The target is a bacterial SMI1/KNR4 family protein.

Target sequence: MTLTTEEMGDMPAVDAATLEEVLSSDSFGKFAVLSKSSKSFIQAGSDWQPGPACEAFIDTHGSDPWVLEYRERGRQFRAVGLVTLDQVQAAFRSYLSGRADWRTGFTWGKIEV

Starting minibinder sequence: PSVRELKEEIRREAELLLRKMEEAKARYPGPPAEALAERYLIMLQAFLRAAKYEENVEEAERSLRSVRALIEGFEREVEEIARAQ

This is the structural model for those sequences.
């Protein structure tokens, strides 16, 4: 699988240790994508913005807000609500390992593109 | 260049990428181009949310370089789709 981030570009054949190191801080930038193929991936994008709603999220959760999505078999889904960076890390770790925790750990809504 | 001017350039580059994404889907219809455009859309949206509120010239310059890098990466991947046709 390939991990792609804003600040570090493409990291092919990424392993669990590298994934954890890259995602453990916000130094990777505004997005991360973990791809099985060009058609199947899980991805996160920063939803940080100035204002009271974002400040309240950070105060409550101790993390910037993120949007979490996946695509498979021509369909794309977004996790209901915003997630924390820890949740992104856990989802990506699960996805890389082939475990189902990422699929069952969120409520997914289909999105139209 | 001022922060305002840099933000306008970032907006122009983002609009260019959006047009290229629609162009690629139209020219190479099917799952590869659709998935590519969807992946780049989240990258672009995350980037534009953060960059919209930048007040620092250095951060805006970095953001402009980042969106240009996104365009280059997108074009490279479209070329790969084209060769696979």
């Amino acid at each position: 699988m390939t991990l792609t981030t804003e600040e570090m570009g493409d990291m092919p054949a990424v392993d669990a240790a590298t994934l954890e190191e890259v995602l453990s801080s916000d130094s990777f930038g505004k997005f991360a994508v973990l791809s099985k193929s060009s058609k199947s991936f899980i991805q996160a994008g920063s939803d940080w913005q100035p204002g009271p709603a974002c400040e309240a999220f950070i105060d409550t959760h101790g993390s910037d807000p993120w949007v979490l999505e996946y695509r498979e078999r021509g369909r794309q889904f977004r996790a209901v609500g915003l997630v924390t960076l820890d949740q992104v890390q856990a989802a990506f770790r699960s996805y890389l390992s082939g475990r189902a925790d990422w699929r069952t750990g969120f409520t997914w809504g289909k999105i139209e593109v | 260049p001022s922060v305002r001017e840099l933000k306008e350039e970032i907006r122009r580059e983002a609009e260019l990428l959006l047009r290229k994404m629609e162009e690629a889907k139209a020219r190479y219809p099917g799952p590869p181009a659709e998935a590519l455009a969807e992946r780049y859309l989240i990258m672009l949206q995350a980037f534009l949310r953060a960059a919209k509120y930048e007040e620092n010239v250095e951060e805006a310059e970095r953001s402009l370089r980042s969106v240009r890098a996104l365009i280059e990466g997108f074009e490279r991947e479209v070329e790969e789709i084209a060769r696979a046709q």

Every interface described here is generated by a model, and every effect on binding is predicted from those structures rather than measured.

What happens when the binder takes the substitution A46Y?

The candidate ranks worse than the starting design, which serves as the reference until a candidate outranks it. A46, on the binder's second helix, rests against target K30. With tyrosine there, the binder cannot be placed reliably, so its new contacts are unknown. The much larger side chain may be hard to accommodate in this version of the interface, and alanine stays.

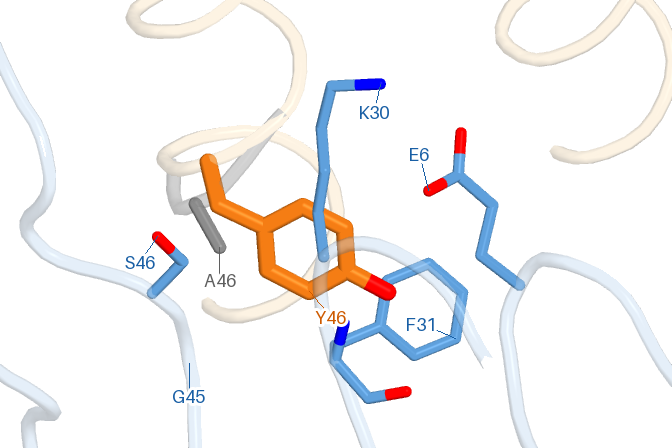
A46Y is overlaid on the reference pose, with the old side chain in gray, the new one in orange and target residues, including K30, G45 and S46, in blue. These views use one predicted model apiece and draw its polar contacts as dashes; only those that persist from model to model count as bonds in the text.

How does R39M fare?

Computed binding goes down. Binder R39, also on the second helix, lies against V33 and F41 in the target's strands. Methionine might seem a natural partner for these nonpolar residues, but the candidate has no dependable pose. Arginine's reach or its charged tip may matter in a way the contacts do not reveal, and it is retained.

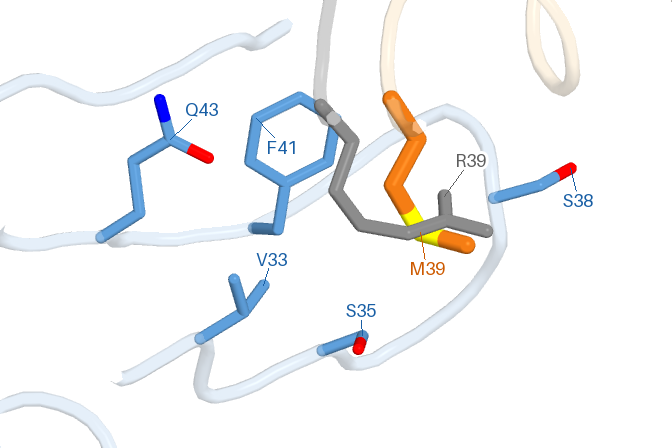
R39M is shown with target V33, F41 and Q43.

What does S66V do on the binder's third helix?

It is predicted to impair binding. Binder S66 touches the target loop residue E6 and forms a hydrogen bond with it. Valine has no hydroxyl to offer an acidic neighbor, which is a plausible cause, although the candidate's placement is too uncertain to confirm it. The reference keeps serine.

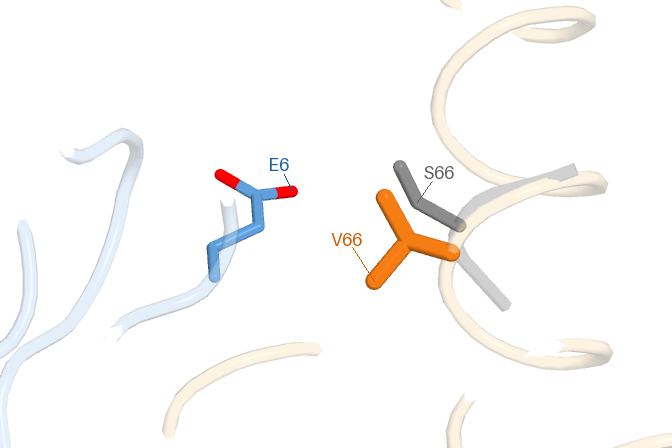
S66V is shown beside target E6.

Where does A35T rank?

It ranks worse, so it is not carried forward. Binder A35, on the second helix, sits against target K39 and R71, whereas the threonine version yields no trustworthy arrangement. Threonine branches right next to the backbone, a shape that helices tend to disfavor and that may also be awkward beside these long target side chains.

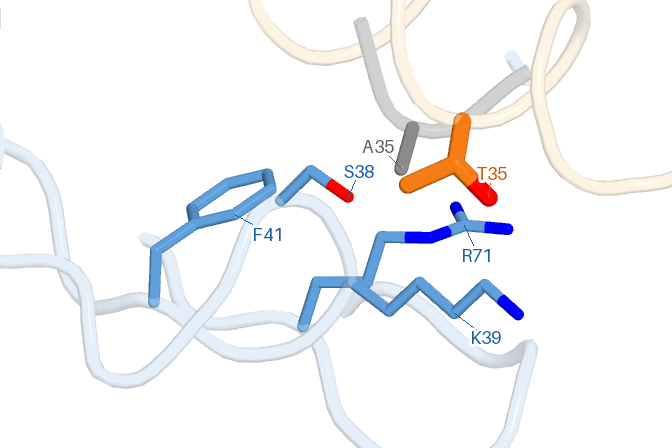
A35T is shown among target S38, K39, F41 and R71.

What is the effect of R49Q?

Computed binding falls. From the second helix, binder R49 lies against target D47, makes a salt bridge with it and hydrogen-bonds to the backbone of target S46. Glutamine is shorter and uncharged, so it cannot form that bridge. The candidate's own contacts are unresolved, but the interface as it stands may depend on what arginine supplies. R49 remains.

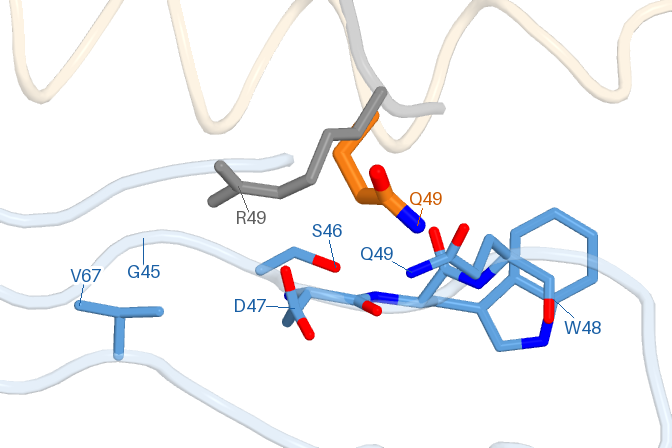
R49Q is overlaid on the reference pose near target S46, D47 and W48.

How does P32E compare with the reference?

It ranks far better. Binder P32, near the beginning of the second helix, simply touches target K39, while glutamate forms a salt bridge with that lysine. Pairing a negative charge with the positive loop residue probably accounts for much of the gain, though removing proline's backbone constraint could contribute. This candidate becomes the reference.

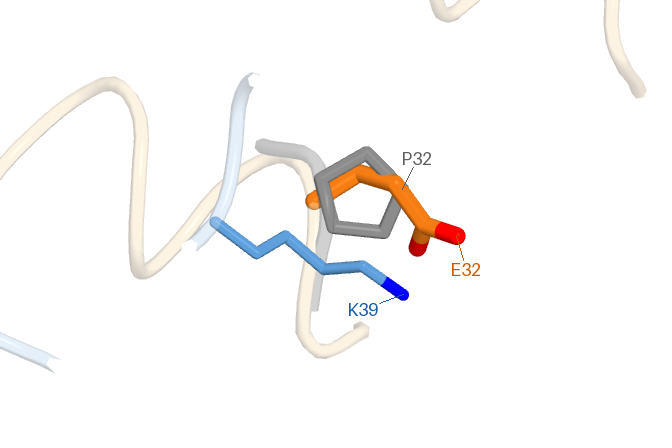
P32E is shown next to target K39.

With E32 in the binder, what does R49Y do?

It is predicted to impair binding severely. Binder R49 again has its salt bridge to target D47 and its hydrogen bond to the target S46 backbone, while the tyrosine candidate cannot be positioned with any certainty. Beyond the loss of charge, a rigid, bulky ring may fit poorly where a flexible chain lies along the target. The substitution is dropped.

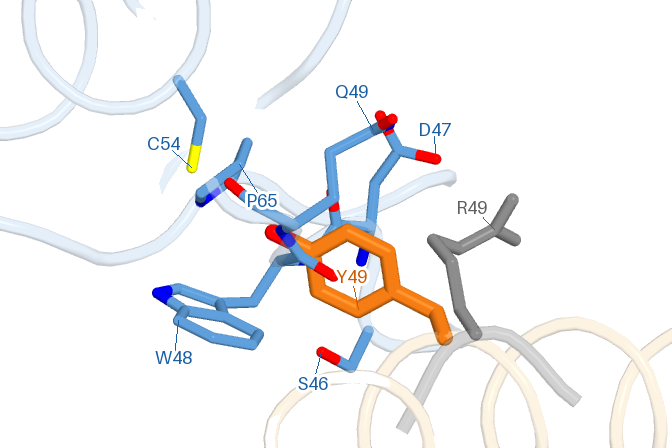
R49Y is overlaid on the reference pose with target S46, D47, W48 and Q49.

What comes of I42F?

Computed binding goes up. Binder I42, in the middle of the second helix, covers target Q43, A44, G45, V67 and E69, and phenylalanine covers the same strand residues. Its broad, flat ring may fit more fully over this surface, where glycine leaves the backbone exposed. Elsewhere, binder E38, A46 and R49 lose their packing against target Q76, K30 and D47, respectively, although the R49 salt bridge survives. I42F joins P32E in the reference.

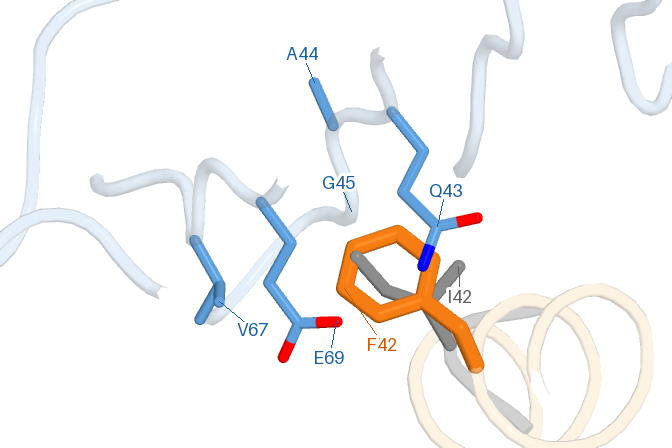
I42F is shown against target Q43, A44, G45, V67 and E69.

How does the binder respond to R62K?

Its rank is about the same. Binder R62, on the third helix, only grazes target E7, whereas lysine forms a salt bridge with it. Binder A46 shifts from target G45 to K30, binder F47 gains contact with target E6 and K30, and binder S66 loses its packing against E6. These changes may offset one another, or the new bridge may be worth little. The reference is unchanged.

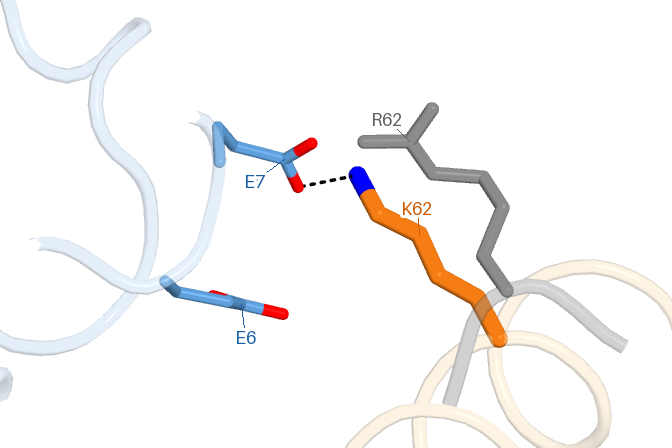
R62K is shown with target E6 and E7.

What happens with F42E?

Computed binding drops sharply. The binder's ring no longer spans target Q43, A44, G45, V67 and E69, and no reliable pose emerges for glutamate. A likely explanation is that this site needs nonpolar coverage: burying a charge is costly, particularly near the target's own negative E69. Phenylalanine stays.

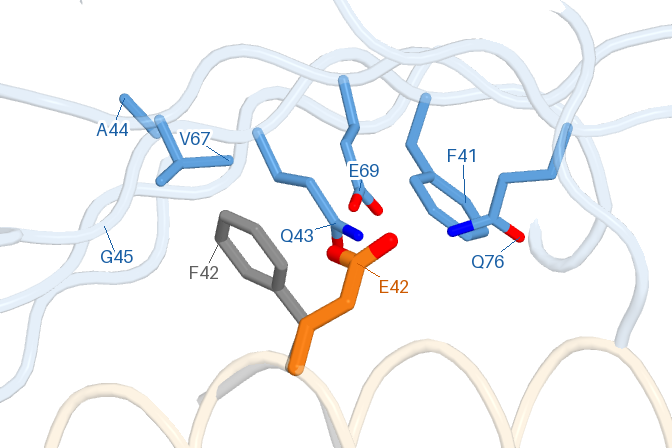
F42E is overlaid on the reference pose near target Q43, G45, V67 and E69.

Where does E34T leave the design?

It ranks worse and is set aside. At position 34 on the binder's second helix, glutamate and threonine both merely brush target R71. Binder A46 trades target G45 for K30, and binder F47 picks up target E6 and K30. These contacts do not explain the decline, though weaker long-range attraction to R71 or a less stable helix could.

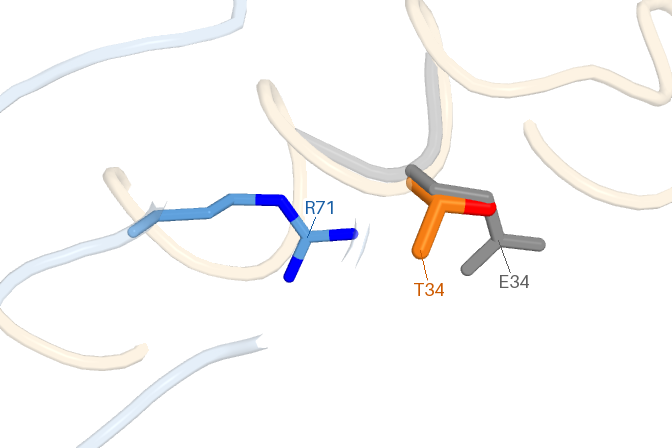
E34T is shown near target R71.

How does F42M compare?

It is predicted to impair binding. Methionine still meets target Q43, A44 and G45, but misses V67 and E69, which phenylalanine reaches. Binder M43 and S66 also lose packing against target V33 and E6, respectively, while binder E38 gains target Q76 and binder F47 gains target E6 and K30. Being nonpolar is apparently not enough to match the ring's breadth, and F42 is kept.

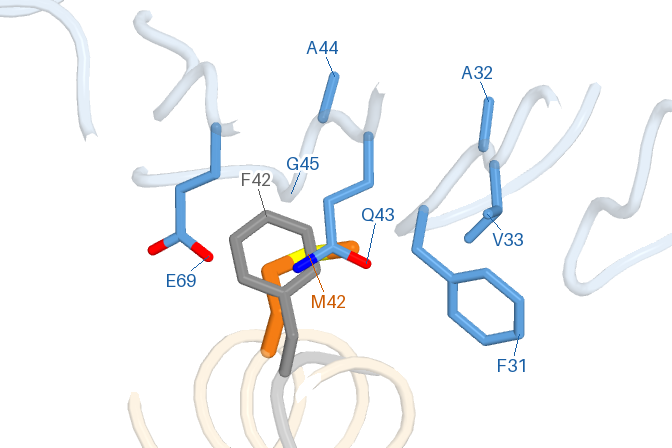
F42M is shown with target V33, Q43, A44, G45 and E69.

What is the result of F47L?

Computed binding rises by a large margin. Binder F47, on the second helix, makes only glancing contact with target E6 and K30. Leucine settles against both and also reaches target F31, while binder A46 moves from target G45 to K30. The smaller, branched side chain seems to fit better between the target's aromatic ring and the carbon stretches of its charged side chains. The reference now carries P32E, I42F and F47L.

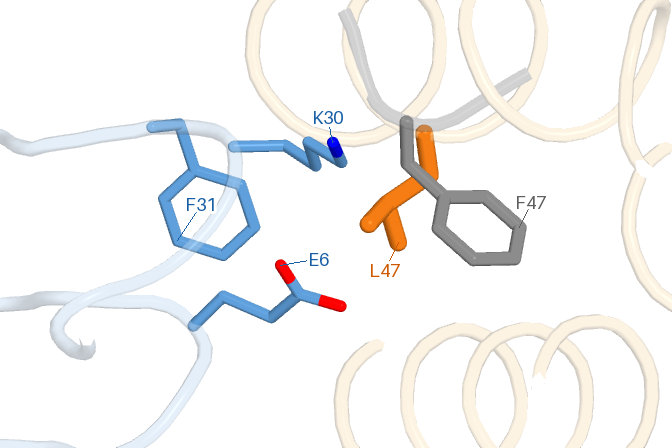
F47L is shown among target E6, K30 and F31.

What does A35D do to this reference?

Predicted binding is essentially unchanged. Binder A35 touches target K39 and R71; aspartate keeps the K39 contact and makes a salt bridge with R71, which binder E38 now touches too. However, binder P31 and E32 both lose hold of K39, including the E32 salt bridge. One charge pair appears to be exchanged for another, and alanine is retained.

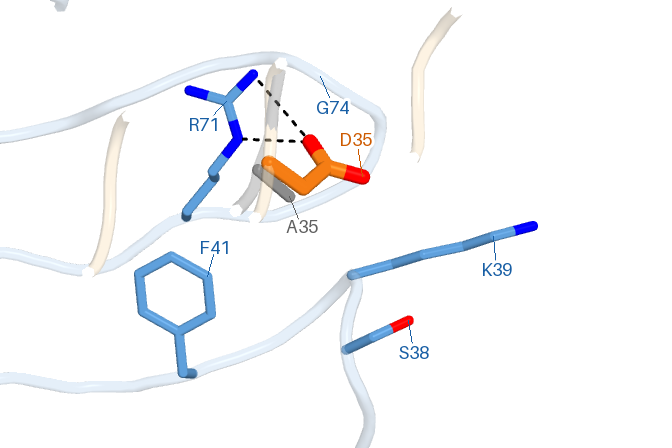
A35D is shown with target S38, K39, F41 and R71.

How does L47P fare?

It ranks far worse. Leucine's contacts with target E6, K30 and F31 give way to a proline with no consistent partner. Binder A50 also loses target K30, although binder R49 regains packing against target D47. Proline lacks the backbone hydrogen needed for helical bonding, so it probably disturbs the helix as well as leaving this patch unfilled. Leucine stays.

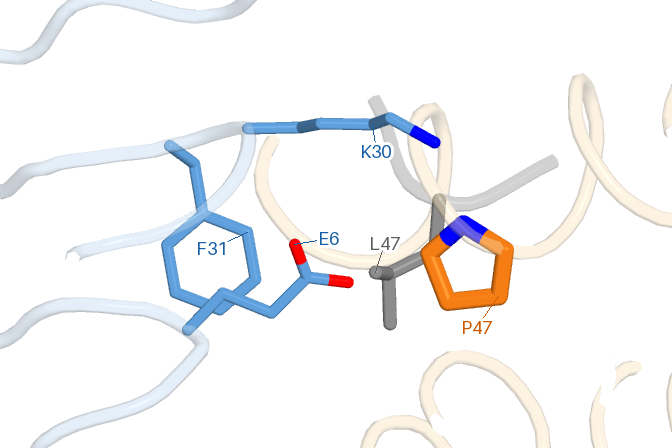
L47P is shown beside target E6, K30 and F31.

What comes of R49L?

Computed binding holds about level. Binder R49 gives up its salt bridge to target D47 and its hydrogen bond to the target S46 backbone, and leucine rests against D47 instead. Those polar bonds therefore seem dispensable here. Leucine may fit better than glutamine or tyrosine, or this reference may be more forgiving; the differing backgrounds leave that open. The reference keeps arginine.

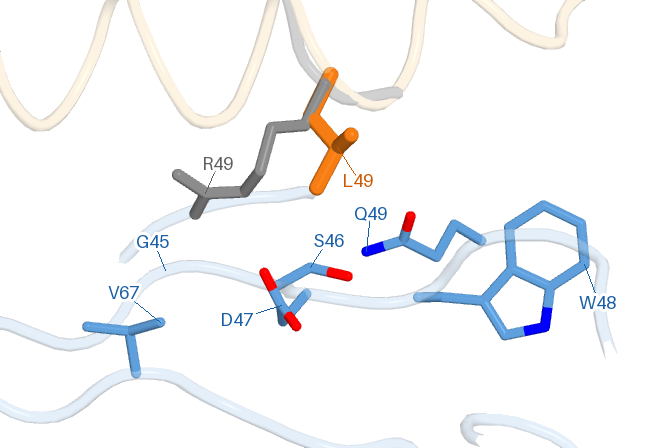
R49L is shown near target S46, D47 and W48.

Where does A35G rank?

It ranks roughly alongside the reference and is not adopted. Without alanine's methyl group against target K39 and R71, glycine only skims target S38, F41 and R71. That methyl apparently adds little. Since aspartate is also tolerated, threonine's result may reflect its branching or the starting design in which it is tested.

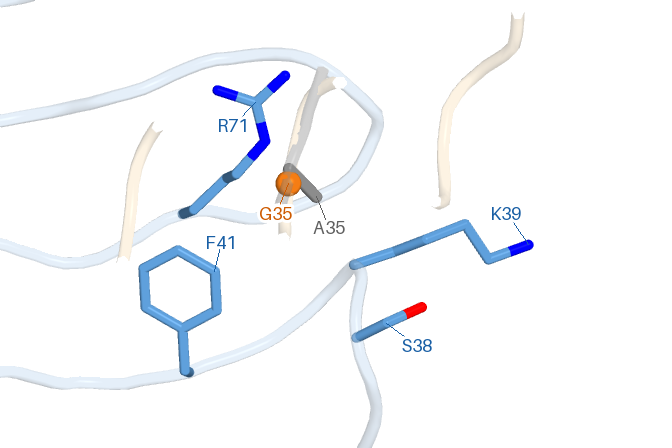
A35G is shown among target S38, K39, F41 and R71.

What does A46Y do in a binder carrying E32, F42 and L47?

It makes little difference to predicted binding. In place of alanine's contact with target K30, tyrosine lies against target G45, S46 and V67. Binder F42 loses V67 and binder R49 loses its hydrogen bond to S46, so the new ring seems to gain at its neighbors' expense. Alanine stays. The same substitution ranks worse in the starting design, which shows how an outcome can depend on the surrounding sequence.

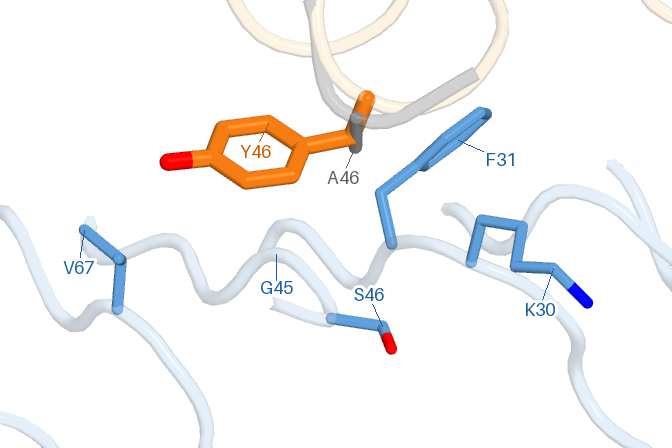
A46Y is shown with target K30, G45, S46 and V67.

Which design ranks best overall?

The candidate combining P32E, I42F and F47L does. It ranks far better than the start, and its interface is predicted with confidence.

Its sequence is: PSVRELKEEIRREAELLLRKMEEAKARYPGPEAEALAERYLFMLQALLRAAKYEENVEEAERSLRSVRALIEGFEREVEEIARAQ

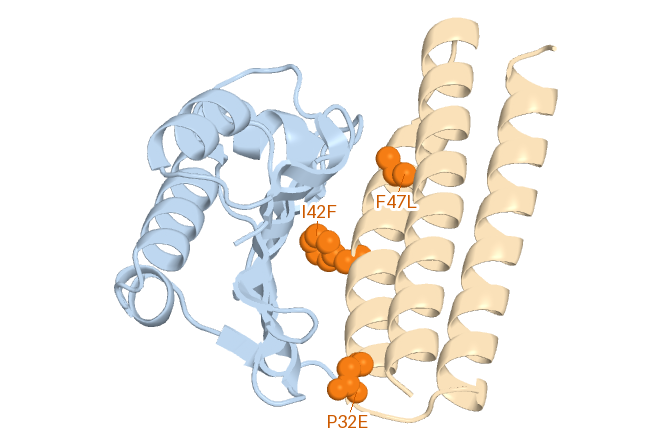
The whole final complex is shown with the target in pale blue, the binder in pale orange and the side chains changed by P32E, I42F and F47L as orange spheres.

What does this target want from a binder?

The predictions favor a second helix with glutamate at 32 to pair with target K39, a broad aromatic ring at 42 to cover the target strands around G45 and V67, and leucine at 47 to fit against target E6, K30 and F31. On the narrower evidence of one replacement each, they also favor keeping binder R39 against target V33 and F41, binder S66 bonded to target E6, and binder E34. In the best design, binder position 35 tolerates aspartate or glycine, 46 tolerates tyrosine and 49 tolerates leucine, all without clear gain.

The predictions argue most strongly against glutamate at binder position 42, proline at 47 and tyrosine at 49. They also disfavor methionine at 42 and, at least in the starting design, threonine at 35, tyrosine at 46 and glutamine at 49. Overall, they favor side chains matched to the local shape and charge, and an added salt bridge or larger residue may bring nothing when other contacts are lost in exchange.